# Fitting a minibinder to the ribosomal silencing factor RsfS

The surface we are looking at takes in an exposed loop, part of a sheet and a helical stretch rich in aromatic side chains. It belongs to our target, the ribosomal silencing factor RsfS from Pseudomonadota, and a 91-residue minibinder covers it with a helix and several strands.

Here is the target: MNLVTEALDDLKGVNPVTLDVRELSNVMDYLIICSGTSSRHVKSLADNVSRMSKAAGHMPMGVEGEDAGEWVLVDLGDVVVHVMQPATRDFYDLERLWVPGAASRDESADDTADNGPD

Here is the starting binder: SPFRIIYEERMSSKVEIRQGMVRLKDILEKYPRLGYSLASASVLEEEGDTKTFTQIFRFTNKNGDVVVVEFTIISEGDEASGSLRVFFRRN

Modelled complex:
């Protein structure tokens, strides 16, 4: 986990946030979200996370989205890293969706949710 | 108009669920490219004998068509299962 934040800081990742998601599920421990200012910056941040984790003996299980450079996901098992351009980060707002107790925050789903499939 | 399922994937392990996050990402990126806007994103949590965590994304386009993406993780002890479902409703 410290290696990931170091890898992001080394390349001047923007607004890194670490979320402890263990209360939400048992699938992973931490979700890390960071912005890159351009497609190239996003790719460099994600690549550095992968390389530093591999060098420390934590083989990445997958890296997805490198081609577009808008949103790259790095799966490290217990840690999942999202590197996103700011507009993409704001658009999806993953940080709000991975907060314990977020269930009380479905206000935007009032009329549009329509009580579809349960 | 009723919703119908246009995609469904079940996941039976923690690894499969993390792989499902990749497919969720692909789906979430697909609909903006098809002219949809993200109208809402929400979370449902249930806790009992198992812990259920669901993310729901609602996309709409200029024709009024609706896509709902539902990603669910069910946790019990050291085990996990889940699903990724996409629902469609034509305007």
């Amino acid at each position: 986990m410290n290696l990931v934040t170091e890898a992001l800081d080394d390349l001047k990742g923007v607004n890194p946030v670490t979320l402890d998601v263990r209360e939400l599920s048992n699938v992973m421990d931490y979700l890390i979200i960071c912005s890159g200012t351009s497609s190239r910056h996003v790719k460099s941040l994600a690549d550095n996370v992968s390389r530093m984790s591999k060098a420390a003996g934590h083989m990445p299980m997958g890296v997805e989205g490198e081609d577009a450079g808008e949103w790259v996901l790095v799966d490290l098992g217990d840690v999942v890293v999202h590197v996103m351009q700011p507009a993409t980060r704001d658009f999806y707002d993953l940080e709000r969706l991975w907060v314990p107790g977020a269930a009380s925050r479905d206000e935007s789903a009032d009329d549009t949710a329509d009580n579809g499939p349960d | 108009s009723p919703f119908r399922i246009i995609y469904e994937e079940r996941m039976s392990s923690k690894v499969e669920i993390r792989q499902g996050m990749v497919r969720l990402k692909d789906i979430l990126e697909k609909y903006p490219r098809l002219g949809y806007s993200l109208a809402s994103a929400s979370v449902l949590e249930e806790e009992g004998d198992t812990k259920t965590f669901t993310q729901i994304f609602r996309f709409t386009n200029k024709n009024g068509d609706v896509v709902v993406v539902e990603f669910t993780i069910i946790s019990e002890g050291d085990e996990a299962s889940g699903s990724l479902r996409v629902f469609f409703r034509r305007n």

Every structure and outcome comes from comparing computed models of the complex, with nothing measured. Each trial makes replacements in the current lead, the best binder so far.

## Trial 1: D78E

We try D78E, and predicted binding holds steady. Either acid at this loop position only grazes target N26, so the extra length seems to offer little. We keep D78.

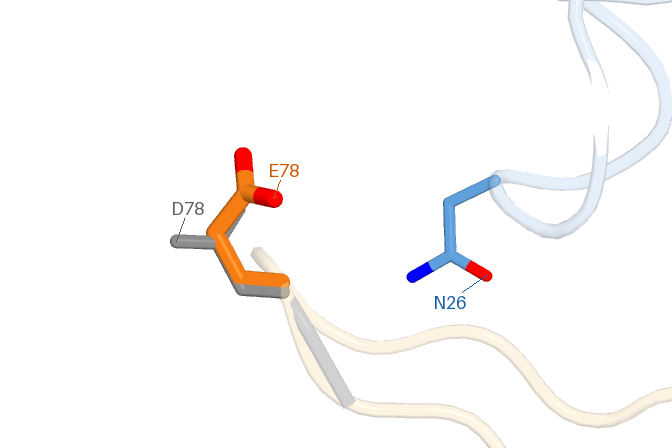
D78E beside target N26, with the old side chain gray, the new one orange and the target blue. In every panel, a dashed line is a polar contact in that particular model; the discussion ignores those that don't recur across predictions.

## Trial 2: R18T

Built from the current lead, the R18T variant is predicted to be a far weaker binder. On the binder's helix, R18 forms a salt bridge with target D75, hydrogen-bonds to the backbone of target V27 and lies against target G77. Threonine manages only a hydrogen bond to target D75, suggesting that reach and charge matter here.

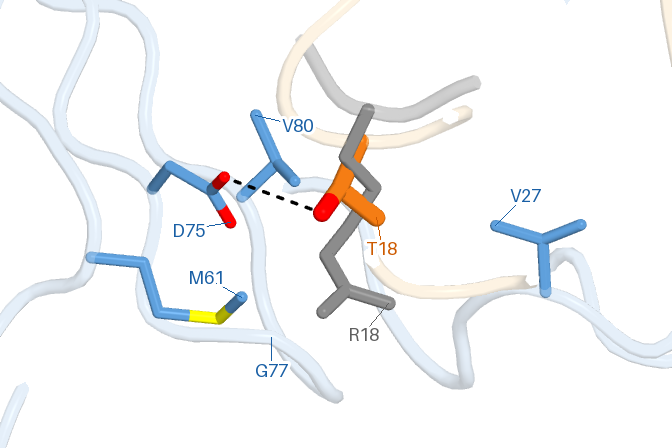
R18T with target V27, D75 and G77.

## Trial 3: R58K

With the current lead as the baseline, R58K leaves predicted affinity about level. On the third strand, arginine rests against target T112, whereas lysine skims target D110 and A113. That packing appears dispensable, but the lead stays unchanged.

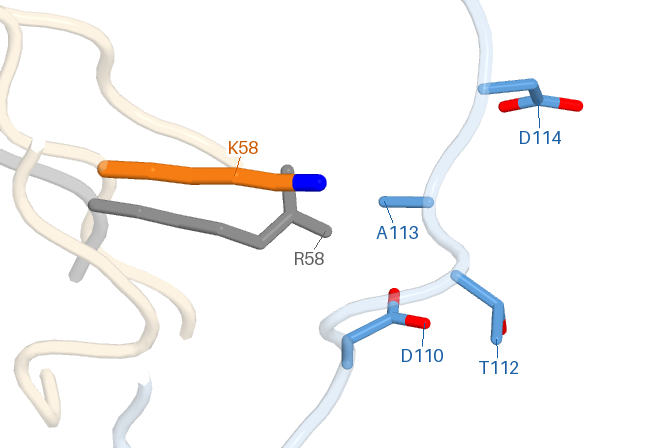
R58K near target D110, T112 and A113.

## Trial 4: P32K

What P32K does to modelled binding is improve it. Proline in the binder's helix touches target F91, while lysine reaches target Y92 as well. Its long hydrocarbon stem plausibly suits these aromatic rings, and removing proline may also ease the helix. This variant becomes the current lead.

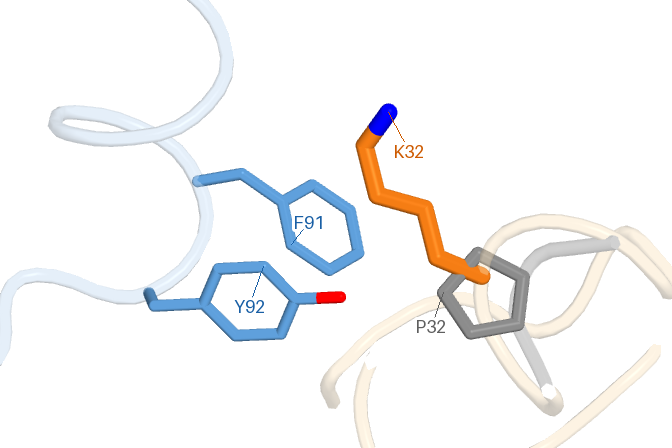
P32K with target F91 and Y92.

## Trial 5: K25P

The short version for K25P: much worse binding is expected. The helical lysine hydrogen-bonds to the backbone of target W71 and lies along target W71, V72 and L73. Proline loses the bond and the V72 contact, and the binder shifts, bringing its D26 and E29 near target acids. A distorted helix is a plausible cause.

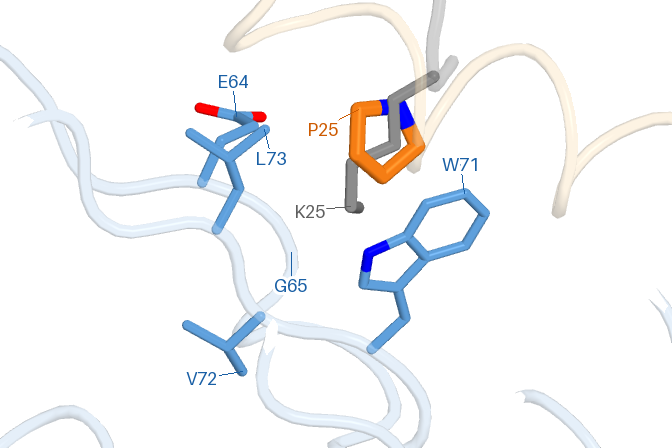
K25P with target W71, V72 and L73.

## Trial 6: F53D and F87L

The F53D, F87L variant probably binds far worse, by prediction. On the third strand, F53 nestles against target L24 and W98, a greasy patch that aspartate hardly reaches and would suit poorly. F87L, on the fifth, loses only a faint touch of target P117. I suspect F53D, though the pair is not separated.

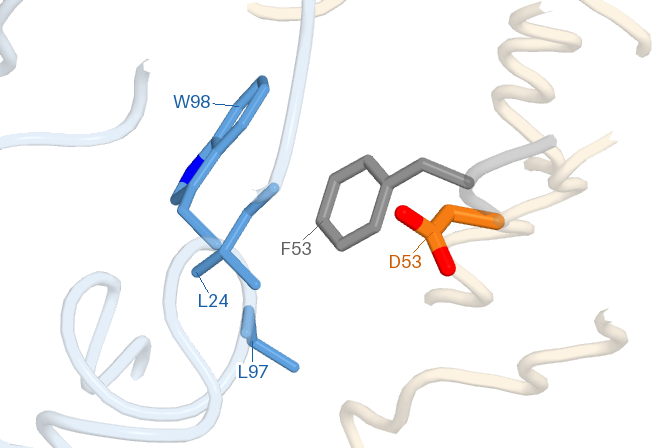
F53D with target L24, L97 and W98.

## Trial 7: E45D and S75R

We try E45D with S75R, and computed binding drops. The shorter acid on the second strand loses its hydrogen bond to the backbone of target G101. On the fourth, arginine lies against target S25 and N26 but lacks serine's hydrogen bonds to N26. Either loss could contribute.

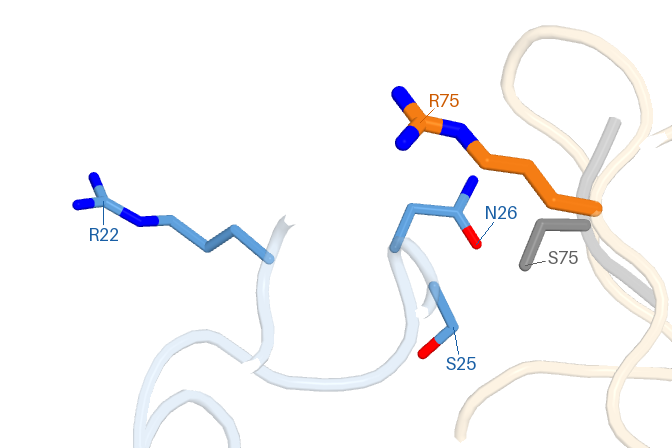
S75R with target R22, S25 and N26.

## Trial 8: K25P and K32R

Made from the current lead, the K25P, K32R variant is modelled as much the weaker binder. Proline again removes the bond to target W71. Further along the helix, arginine trades contact with target Y92 for a hydrogen bond to target T88. Trial 5 suggests proline alone could explain the fall.

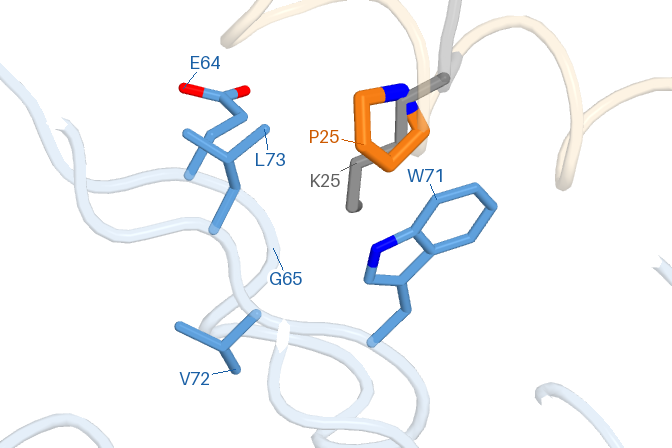
K25P amid target E64, W71 and L73.

## Trial 9: K25M and A41P

Against the current lead, K25M with A41P keeps predicted affinity at baseline. Methionine gives up the hydrogen bond but fits against target G65, W71 and L73. On the second strand, proline touches target L97 as alanine does. So the lost bond alone seems unlikely to explain K25P. Neither replacement is kept.

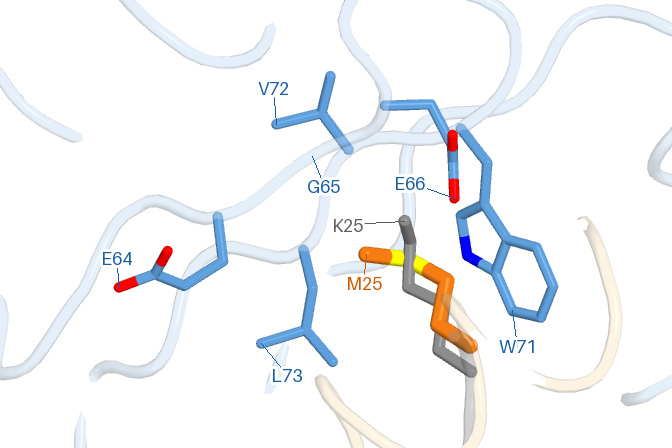
K25M with target G65, W71 and L73.

## Trial 10: K51R

What K51R does to predicted binding is essentially nothing. This third-strand position keeps its hydrogen bond to the backbone of target E23, adds one to target R22, and moves its packing from target L24 to S25. The extra bond brings no evident benefit, and lysine stays.

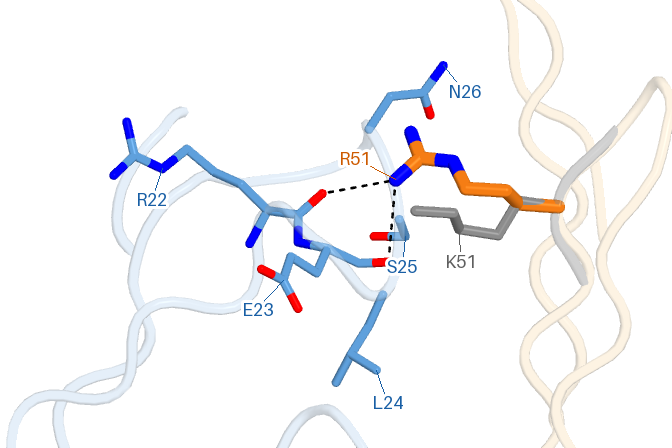
K51R with target R22, E23, L24 and S25.

## Trial 11: A39M and K51F

In short, for A39M with K51F: likely worse binding, as modelled. On the second strand, methionine loses alanine's glancing contact with target S108. Phenylalanine still meets target L24, but its ring cannot hydrogen-bond to target E23. That may be the cost, though contacts with target Y92 and G101 also lapse elsewhere.

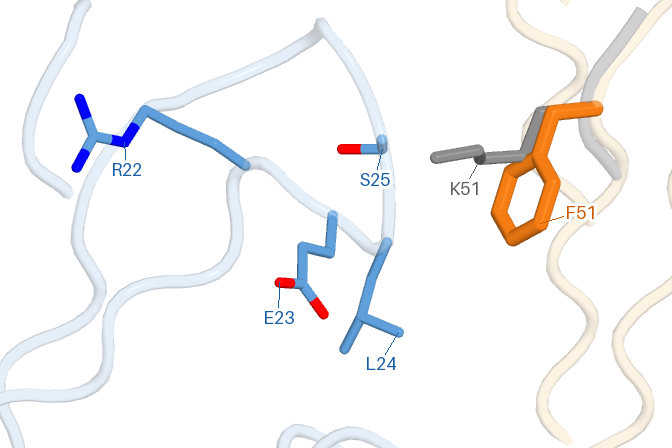
K51F with target E23 and L24.

## Trial 12: K25H and A41R

The K25H, A41R variant is expected to bind far worse. Histidine retains the bond to target W71 but leaves target V72 and L73. Arginine gains hydrogen bonds and a salt bridge to target D93, yet sits near positively charged target R96. Repulsion and lost packing may outweigh the gains.

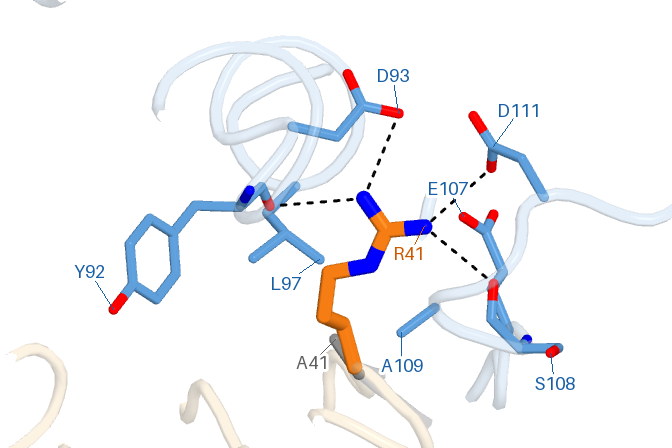
A41R with target Y92, D93, L97 and S108.

## Trial 13: K14S and E79R

We try K14S with E79R, and modelled binding falls. The helical lysine lies against target N26 and V27, which serine scarcely reaches. On the fifth strand, position 79 bonds to target N26 through its backbone either way. The contacts point toward K14S, although the charge reversal may matter too.

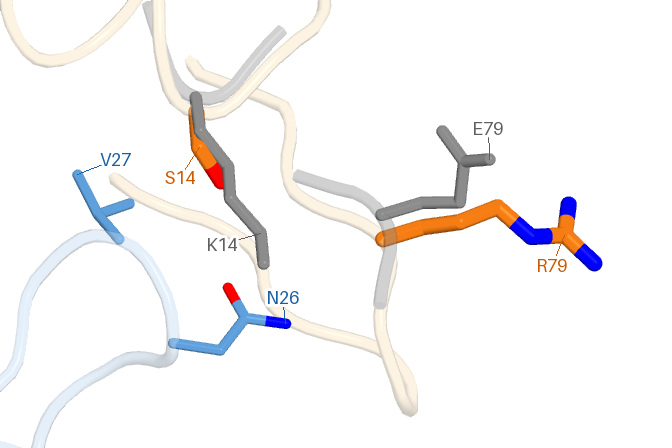
K14S and E79R with target N26 and V27.

## Trial 14: E29Y and F87Y

Built on the current lead, the E29Y, F87Y variant is the weaker binder by prediction. On the helix, Y29 leaves target W71 for target E66 and E70, hydrogen-bonding to the latter. Binder Y87 loses a marginal contact with target P117. Leaving the tryptophan may hurt, but neither replacement is isolated.

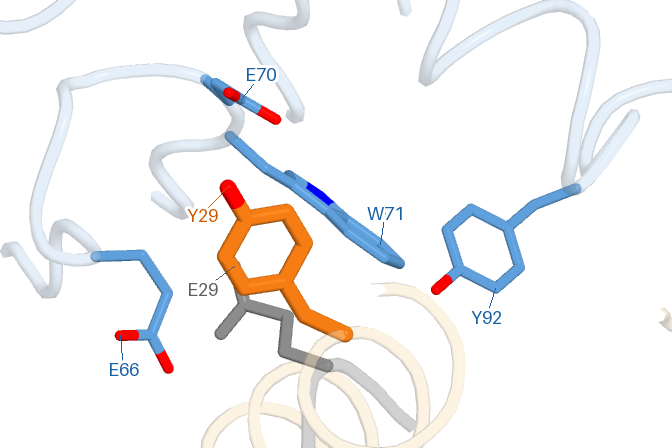
E29Y with target E66, E70, W71 and Y92.

## Trial 15: E29W and I73H

Relative to the current lead, E29W with I73H sharply lowers computed affinity. Binder W29 also leaves target W71, settling against target E70 and T88. On the fourth strand, histidine swaps isoleucine's packing against target S25 and V27 for a bond to S25 and contact with target W98. Both may fit less snugly.

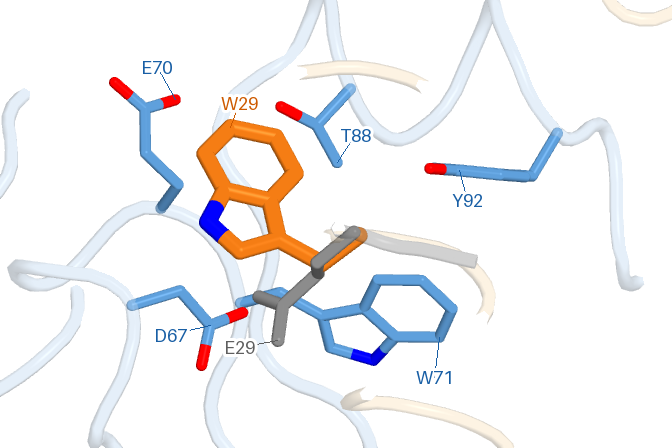
E29W with target E70, W71 and T88.

## Trial 16: V22R

The effect of V22R on predicted binding is negligible. Both side chains reach from the helix to target E64 and L73, and arginine forms no salt bridge with that acid. Valine stays.

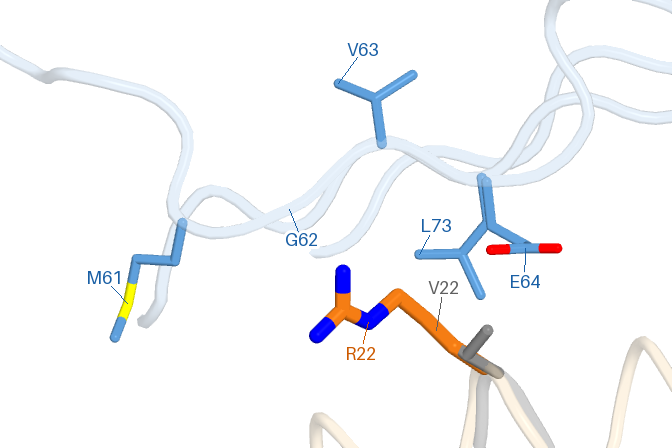
V22R with target E64 and L73.

## Trial 17: M21L and A41E

The short version for M21L with A41E: likely better binding, as computed. On the helix, leucine only brushes target M28 and W98, where methionine sits closely. Glutamate likewise loosens position 41's contact with target L97, but binder S40 and S42 now meet that residue, with S42 bonding to its backbone. Other contacts disappear, so the gain is not clearly explained. We keep both replacements.

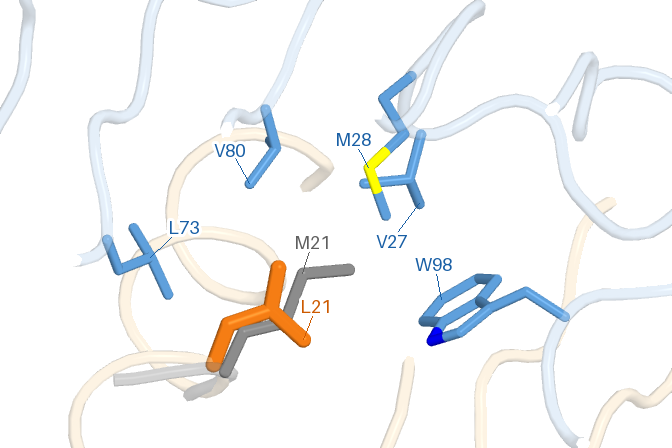
M21L with target M28, L73, V80 and W98.

## What RsfS wants from a binder

The best design carries M21L, P32K and A41E. It has a confidently modelled interface and is predicted to bind far better than the start.

Here is its sequence: SPFRIIYEERMSSKVEIRQGLVRLKDILEKYKRLGYSLASESVLEEEGDTKTFTQIFRFTNKNGDVVVVEFTIISEGDEASGSLRVFFRRN

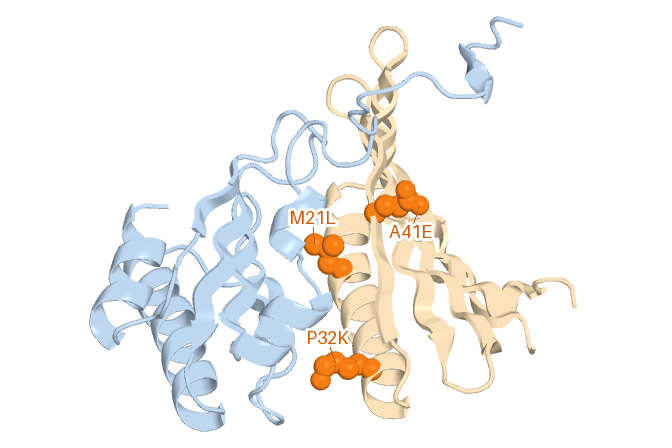
The final complex, with the target pale blue, the binder pale orange and the M21L, P32K and A41E side chains as orange spheres.

On the binder's helix, the predictions favor a long, positive arginine at 18 facing target D75, and lysine at 32 along target F91 and Y92. Position 25 appears to suit a long, flexible side chain beside target W71 and L73.

From paired replacements, and so less certainly, they favor hydrophobic binder F53 against target L24 and W98, and binder K14, K51, I73 and S75 for packing and hydrogen bonds along the target loop from E23 to V27. They also favor binder L21 and E41 together.

They argue most directly against threonine at 18 and proline at 25. More tentatively, they warn against an acid at 53, arginine at 41 or 75, and aromatic rings at 29 or 51.